# Editing a helical minibinder against a fish death domain

How does a small protein hold a surface that mixes charge with grease? This site, on a death domain-containing protein from Percomorphaceae, sets arginines, aspartates and serines beside alanines, leucines and a valine. A binder has to cover nonpolar atoms without stranding polar ones.

Target sequence: MSTDVPAVPPRPNGDDCRLPDSVLQNVPSDRELSRLASRLGAEWEMVLLDLGVSAEALYRCRSDHSLNTQAAALASLVLWRRSEGRKATLGRLLRSLEAAGVHPSVLEDAVMC

Starting binder, a 90-residue minibinder: SSAEEAALREEARRDGEERLRPLRAESPSLSPEEKRRRARRIIEEAMERYGRRNPRIAWAAMIEAIYEVFAEAGDEDDAAEYISMLVDLL

A model of the two together, with the target as the first chain:
Amino acid sequence: MSTDVPAVPPRPNGDDCRLPDSVLQNVPSDRELSRLASRLGAEWEMVLLDLGVSAEALYRCRSDHSLNTQAAALASLVLWRRSEGRKATLGRLLRSLEAAGVHPSVLEDAVMC
Amino acid sequence: SSAEEAALREEARRDGEERLRPLRAESPSLSPEEKRRRARRIIEEAMERYGRRNPRIAWAAMIEAIYEVFAEAGDEDDAAEYISMLVDLL
């Protein structure tokens, strides 16, 4: 009773993330970003906008006729990590992925494998 | 035109891949500092060569070239690092 520690707010129903909080505080590695980029589809622009990357910066990462969305997503994620530094955590990334409708397993697979 | 842009993008992408492949092949025998120096030089030269014609297309072509040479070959760490170098040139 005396140790009622406030938890991080619960994640949405049905989309529980299996990554521990200690991992979610880490900045994603190059490998994790590359693996995430390979698993994102059309959602990547919405995710990066929610993360706070400007539309102008996203425009520079994509071309009018790009056929390789994975490469554009990776470039945008690298730009985000660079711009946010220590604040570019997996937890922050998870929230934006979920807001864009991306299932938590996409990030889990990029990190755990 | 759209066709001219596609041709420039393909030319720049192909040239970038051709310059990056030898770096990937030599990487096991290079120090980390030497790898970074050579990757930076390749990226800078490509952006100088193609960026004057169309900076946005040169940018997109180099992202794709780095991704094709390193990420699809399983060198995902290198792909992200070299894309970081490209981002730094902005």
């Amino acid at each position: 009773m005396s140790t009622d520690v406030p938890a991080v707010p619960p994640r949405p129903n049905g989309d529980d993330c299996r990554l521990p909080d200690s991992v979610l505080q880490n900045v994603p590695s190059d490998r994790e970003l590359s693996r995430l980029a390979s698993r994102l589809g059309a959602e990547w622009e919405m995710v990066l906008l929610d993360l706070g990357v400007s539309a102008e910066a996203l425009y520079r990462c994509r071309s009018d006729h790009s056929l390789n969305t994975q490469a554009a997503a990776l470039a945008s994620l690298v730009l985000w990590r660079r711009s946010e530094g220590r604040k570019a955590t997996l937890g922050r990334l998870l929230r934006s992925l979920e807001a864009a409708g991306v299932h938590p397993s996409v990030l889990e697979d990029a990190v755990m494998c | 035109s759209s066709a001219e842009e596609a041709a420039l993008r393909e030319e720049a992408r192909r040239d970038g891949e051709e310059r990056l492949r030898p770096l990937r092949a030599e990487s096991p025998s290079l120090s980390p500092e030497e790898k970074r120096r050579r990757a930076r030089r390749i990226i800078e030269e490509a952006m100088e060569r193609y960026g004057r014609r169309n900076p946005r297309i040169a940018w997109a072509a180099m992202i794709e070239a780095i991704y094709e040479v390193f990420a699809e070959a399983g060198d995902e760490d290198d792909a992200a690092e070299y894309i970081s170098m490209l981002v730094d040139l902005l």

Every structure and outcome here comes from prediction, not measurement, and real binding may differ. Each variant is built on and compared with the baseline, the best design so far.

## W59→M and A80→N

Q: What do W59→M in the binder's helix 3 and A80→N in helix 4 do?

A: The modelled interaction gets weaker. In the baseline, W59 lies against target R60 and hydrogen-bonds to its backbone, while A80 meets target D30 and L74. Methionine cannot donate that bond, and asparagine brings a polar amide beside a leucine. Either could matter, but the variant has no reliable placement to inspect.

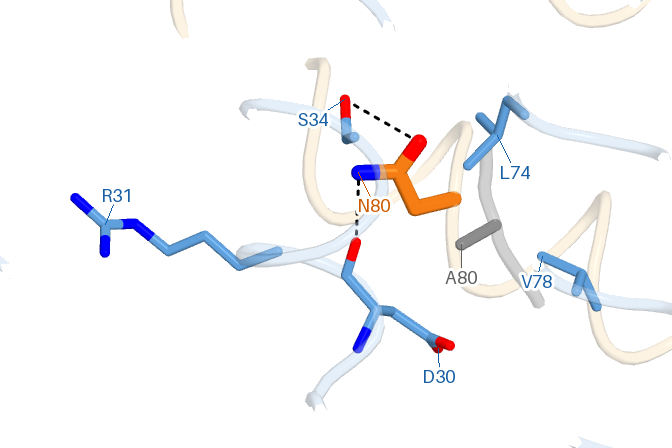
A80→N near target D30, R31, S34, L74 and V78, with the old side chain gray, the new one orange and target residues blue. The close-ups each come from a single predicted structure, whose polar contacts are dashed; the text follows the consensus of the predictions, so the two can differ.

## I83→V and V87→I

Q: How do the nonpolar exchanges I83→V and V87→I fare in helix 4?

A: They underperform in silico, and the docking becomes uncertain. Binder I83 covers target L74, A75 and V78, and V87 covers V78 and L79. The total carbon is unchanged, so where it sits may matter.

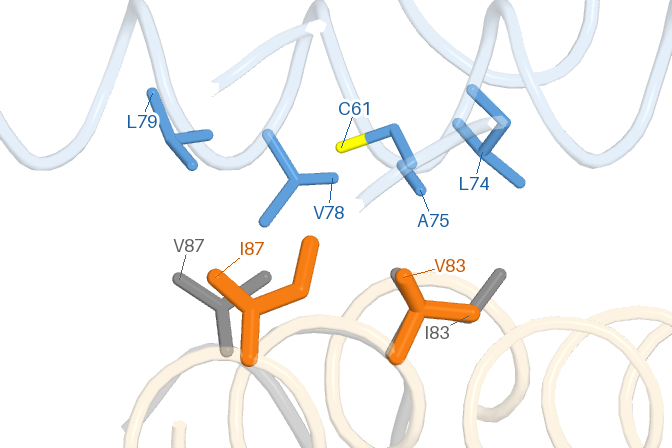
I83→V and V87→I, laid onto the baseline pose, near target L74, A75, V78 and L79.

## Y67→R and L90→E

Q: What follows when Y67→R and L90→E add two charges?

A: The variant comes out behind in the prediction, with no settled pose. Binder Y67 hydrogen-bonds to target Q70 and rests against Q70, A71 and L74, whereas the terminal L90 only grazes target R60. The lost ring is the likelier cause, though the pair cannot prove it.

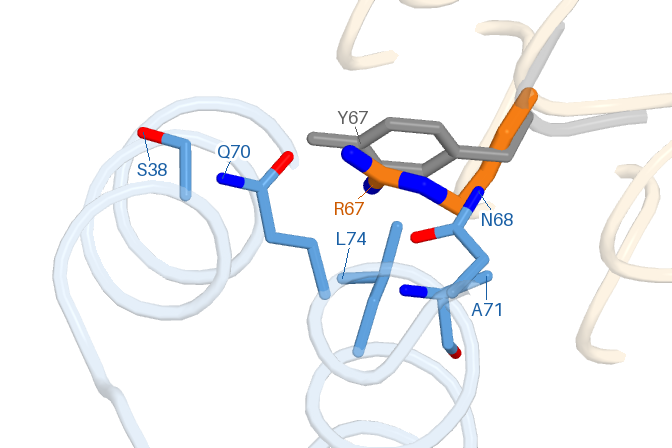
Y67→R, laid onto the baseline pose, near target N68, Q70, A71 and L74.

## A60→Q and Y67→L

Q: What about A60→Q with Y67→L, both in helix 3?

A: Together they are predicted to destabilize the complex, and no dependable arrangement emerges. Leucine stays nonpolar but lacks tyrosine's flat ring and any means of hydrogen-bonding to target Q70. Binder A60 has no steady target partner, so glutamine's share is unclear.

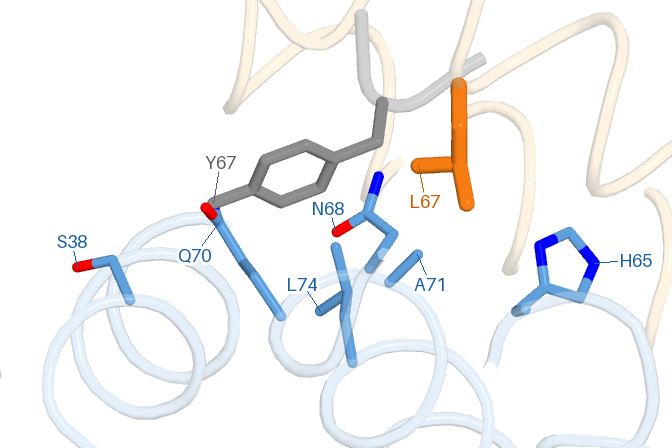
Y67→L near target N68, Q70, A71 and L74.

## R9→T and E81→N

Q: How do R9→T in helix 1 and E81→N in helix 4 compare with the baseline?

A: They come out behind in the prediction, with the binder's position in doubt. Binder R9 hydrogen-bonds to target S63 and touches S66, while E81 merely skims target D30. Threonine may be too short to reach those loop serines.

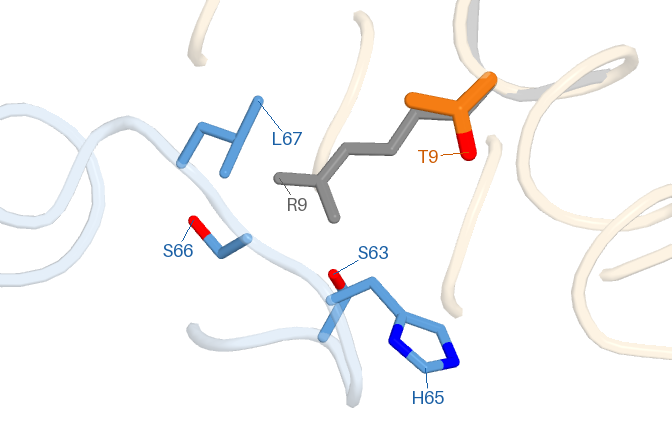
R9→T, laid onto the baseline pose, near target S63, H65 and S66.

## R9→P and I63→M

Q: Where do R9→P and I63→M take the design?

A: To a weaker modelled interaction, without a trustworthy pose. Proline drops the bond to target S63 and tends to distort helices. In helix 3, flexible methionine replaces a branched side chain seated on target A71 and A75. Either edit could be responsible.

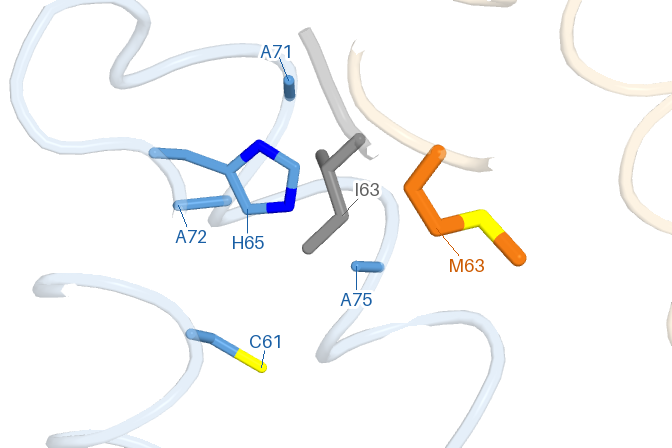
I63→M near target C61, A71 and A75.

## E64→K and V87→E

Q: What happens with the charge changes E64→K and V87→E?

A: The variant underperforms in silico and cannot be placed with confidence. Binder E64 only brushes target S66, L67 and A71, but V87 sits on target V78 and L79. A carboxylate there would probably give up water for little return, although the charge reversal may also contribute.

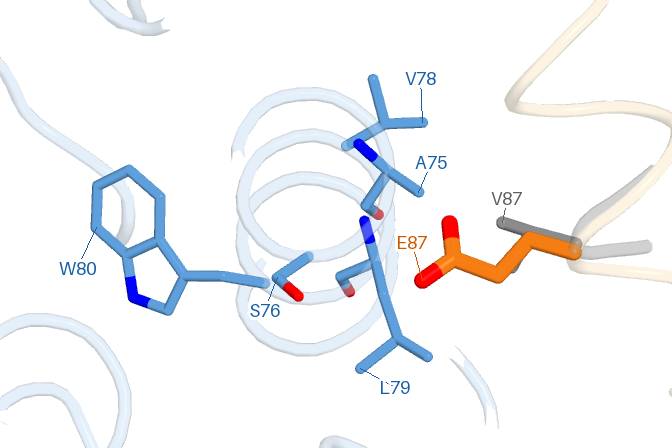
V87→E, laid onto the baseline pose, near target A75, V78 and L79.

## A65→V

Q: What does A65→V do alone in helix 3?

A: It outperforms the baseline in silico and is carried forward. Neither alanine nor valine keeps steady contact with the target, so the interface offers no explanation. The larger side chain might improve the binder's internal packing.

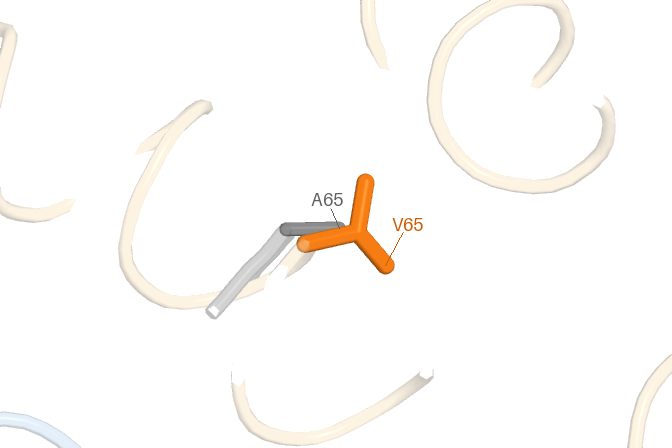
A65→V, with no target residue close enough to draw.

## Y67→K

Q: And Y67→K by itself?

A: The modelled interaction gets much weaker, and the pose is no longer reliable. This time one edit is responsible. Lysine can donate hydrogen bonds, but it probably cannot replace a ring spread across target Q70, A71 and L74.

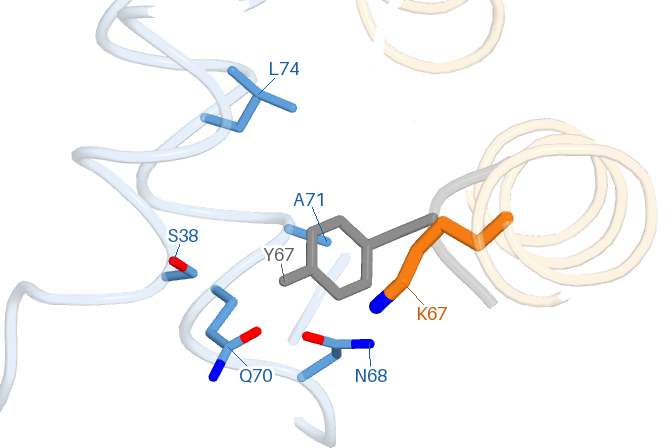
Y67→K near target N68, Q70, A71 and L74.

## W59→F and D77→E

Q: What comes of two conservative edits, W59→F and D77→E?

A: The variant comes out far ahead in the prediction and becomes the baseline. Binder F59 loses the backbone hydrogen bond, yet still lies against target R60 and now touches C61. In helix 4, E77 meets target R31 as D77 did. Elsewhere, binder I63 gains target C61, and binder E76 forms a salt bridge with target R35. A smaller ring may let the helices seat more closely, but the two edits share the credit.

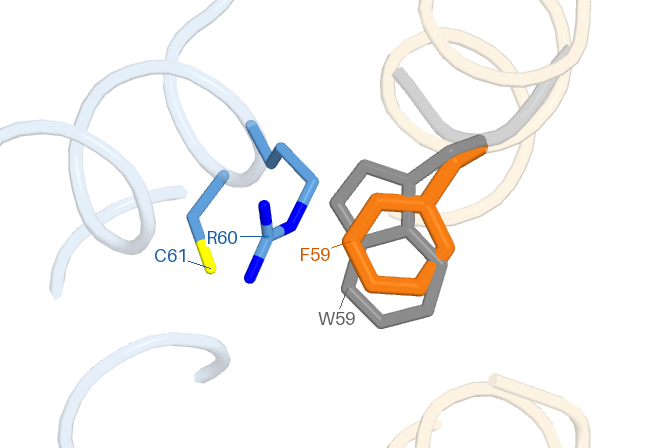
W59→F beside target R60 and C61.

## V87→I and L90→Q

Q: How does V87→I fare alongside L90→Q?

A: The pair is predicted to stabilize the complex, and both edits stay. Binder I87 keeps target V78 and L79 but lacks valine's contact with R82, and binder E76 loses its bridge to target R35. Position 90 has no steady partner before or after. These contacts do not explain the gain, though it casts suspicion on I83→V in the earlier pairing.

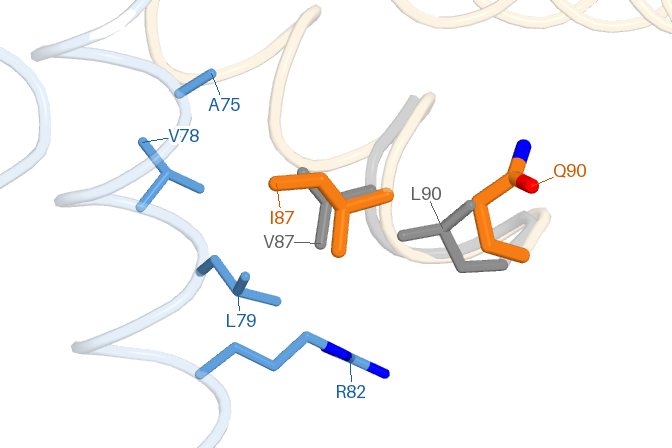
V87→I and L90→Q, with target A75, V78, L79 and R82.

## F59→L and D88→V

Q: What is the effect of F59→L with D88→V?

A: The variant falls far behind in the prediction. Binder L59 loses hold of target R60. In helix 4, V88 still touches target R82 but cannot form aspartate's salt bridge. Binder R56 also loses its hydrogen bond and packing with target Y59. These losses plausibly outweigh any relief from binder E5 no longer lying near the like-charged target D64.

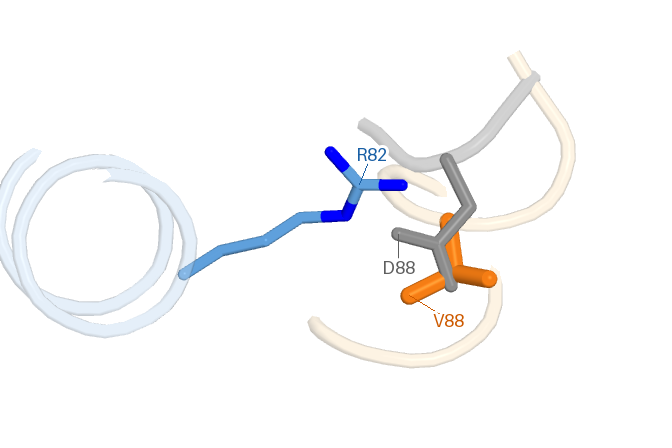
D88→V beside target R82.

## R9→M and I83→S

Q: How does the complex respond to R9→M and I83→S?

A: Its modelled interaction gets far weaker, and the docking is unresolved. In this baseline, binder R9 only grazes target S63 and H65, while I83 covers target L74 and A75. Putting a small, polar serine on that nonpolar patch is the more plausible cause.

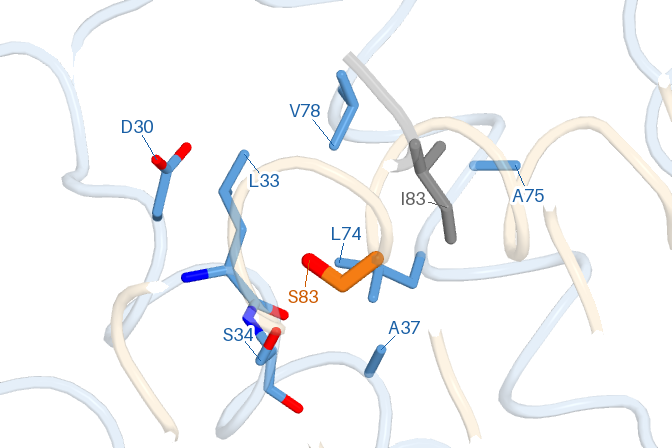
I83→S, laid onto the baseline pose, near target L74, A75 and V78.

## F59→L and I63→F

Q: What if F59→L and I63→F move the ring one turn along helix 3?

A: The variant underperforms badly in silico, with no convincing pose. It gives up the ring against target R60 and puts one where isoleucine fits against target C61, A71 and A75. Crowding is possible, but F59→L also appears in another large setback, so I63→F cannot be singled out.

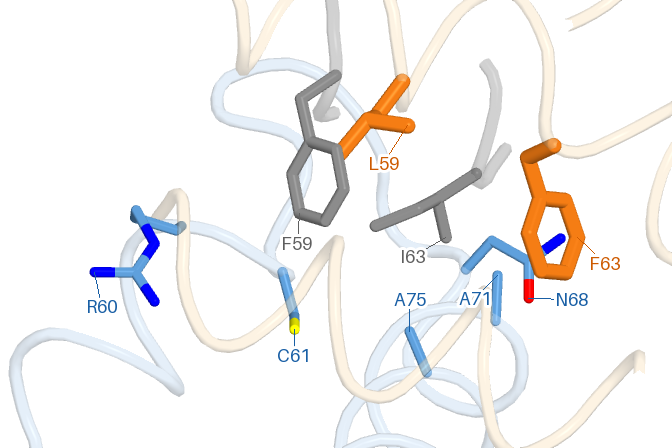
I63→F and F59→L, laid onto the baseline pose, near target R60, C61, A71 and A75.

## I63→W and Y67→H

Q: What do the aromatic edits I63→W and Y67→H bring?

A: They are predicted to destabilize the complex greatly, leaving its geometry uncertain. Tryptophan may be too bulky against target C61, A71 and A75. Histidine, shorter and more polar than tyrosine, may neither cover target N68, Q70, A71 and L74 nor keep the bond to Q70.

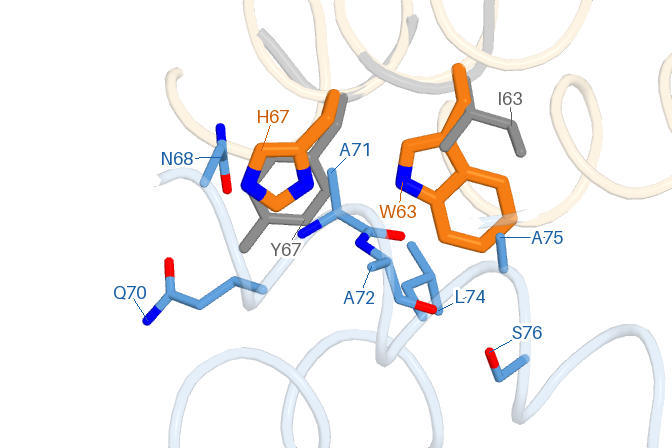
I63→W and Y67→H, laid onto the baseline pose, near target N68, Q70, A71, L74 and A75.

## F59→W and E77→D

Q: What happens when F59→W and E77→D restore two starting residues?

A: The variant comes out far behind in the prediction. Binder W59 leaves target R60 and only brushes H65 and A75. Binder R56 loses target Y59, and binder I63 loses target C61. Some changes look helpful: D77 keeps target R31 without glutamate's closeness to the like-charged D30, binder R56 adds packing with target D64, and binder E76 regains its bridge to target R35. The disturbance around helix 3 seems to count for more, though the edits remain unseparated.

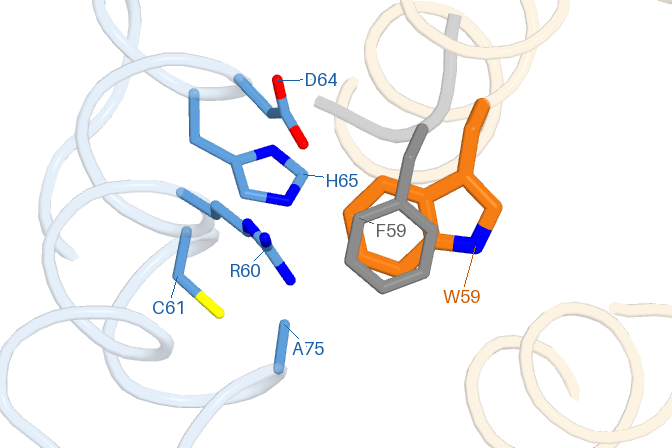
F59→W near target R60, C61, H65 and A75.

## What this target wants

The best design carries W59→F, A65→V, D77→E, V87→I and L90→Q. It far outperforms the start in silico, with a confidently predicted interface.

Final binder: SSAEEAALREEARRDGEERLRPLRAESPSLSPEEKRRRARRIIEEAMERYGRRNPRIAFAAMIEVIYEVFAEAGDEEDAAEYISMLIDLQ

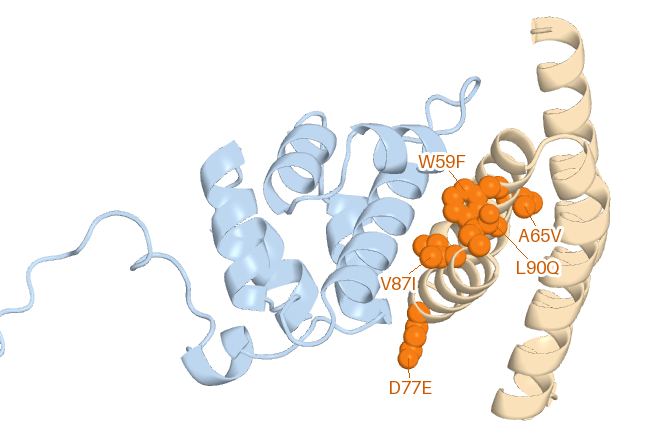
The final complex, with the target pale blue, the binder pale orange and side chains that differ from the start as orange spheres.

The predictions favor a nonpolar core presented by binder helices 3 and 4: I63 on target C61, A71 and A75, a small A80 by target L74, I83 on target L74 and A75, and I87 on target V78 and L79. Two binder rings accompany it, F59 against target R60 and Y67 across target A71 and L74 with a hydrogen bond to Q70. Tyrosine has the most direct support, because replacing it alone is so costly. The predictions also favor V65 and the E77 that comes with F59.

Around that core, the modelled interface uses matched polar partners. Binder R56 engages target Y59 and D64, binder D88 pairs with target R82, and binder E64 and E72 hydrogen-bond to the target loop at S63, S66 and N68.

Judging mostly from paired edits, the predictions disfavor polar or charged side chains at binder positions 80, 83 and 87, a shorter one at 83, large rings at 63, a non-aromatic residue at 59, and the loss of Y67 or of the acid at 88.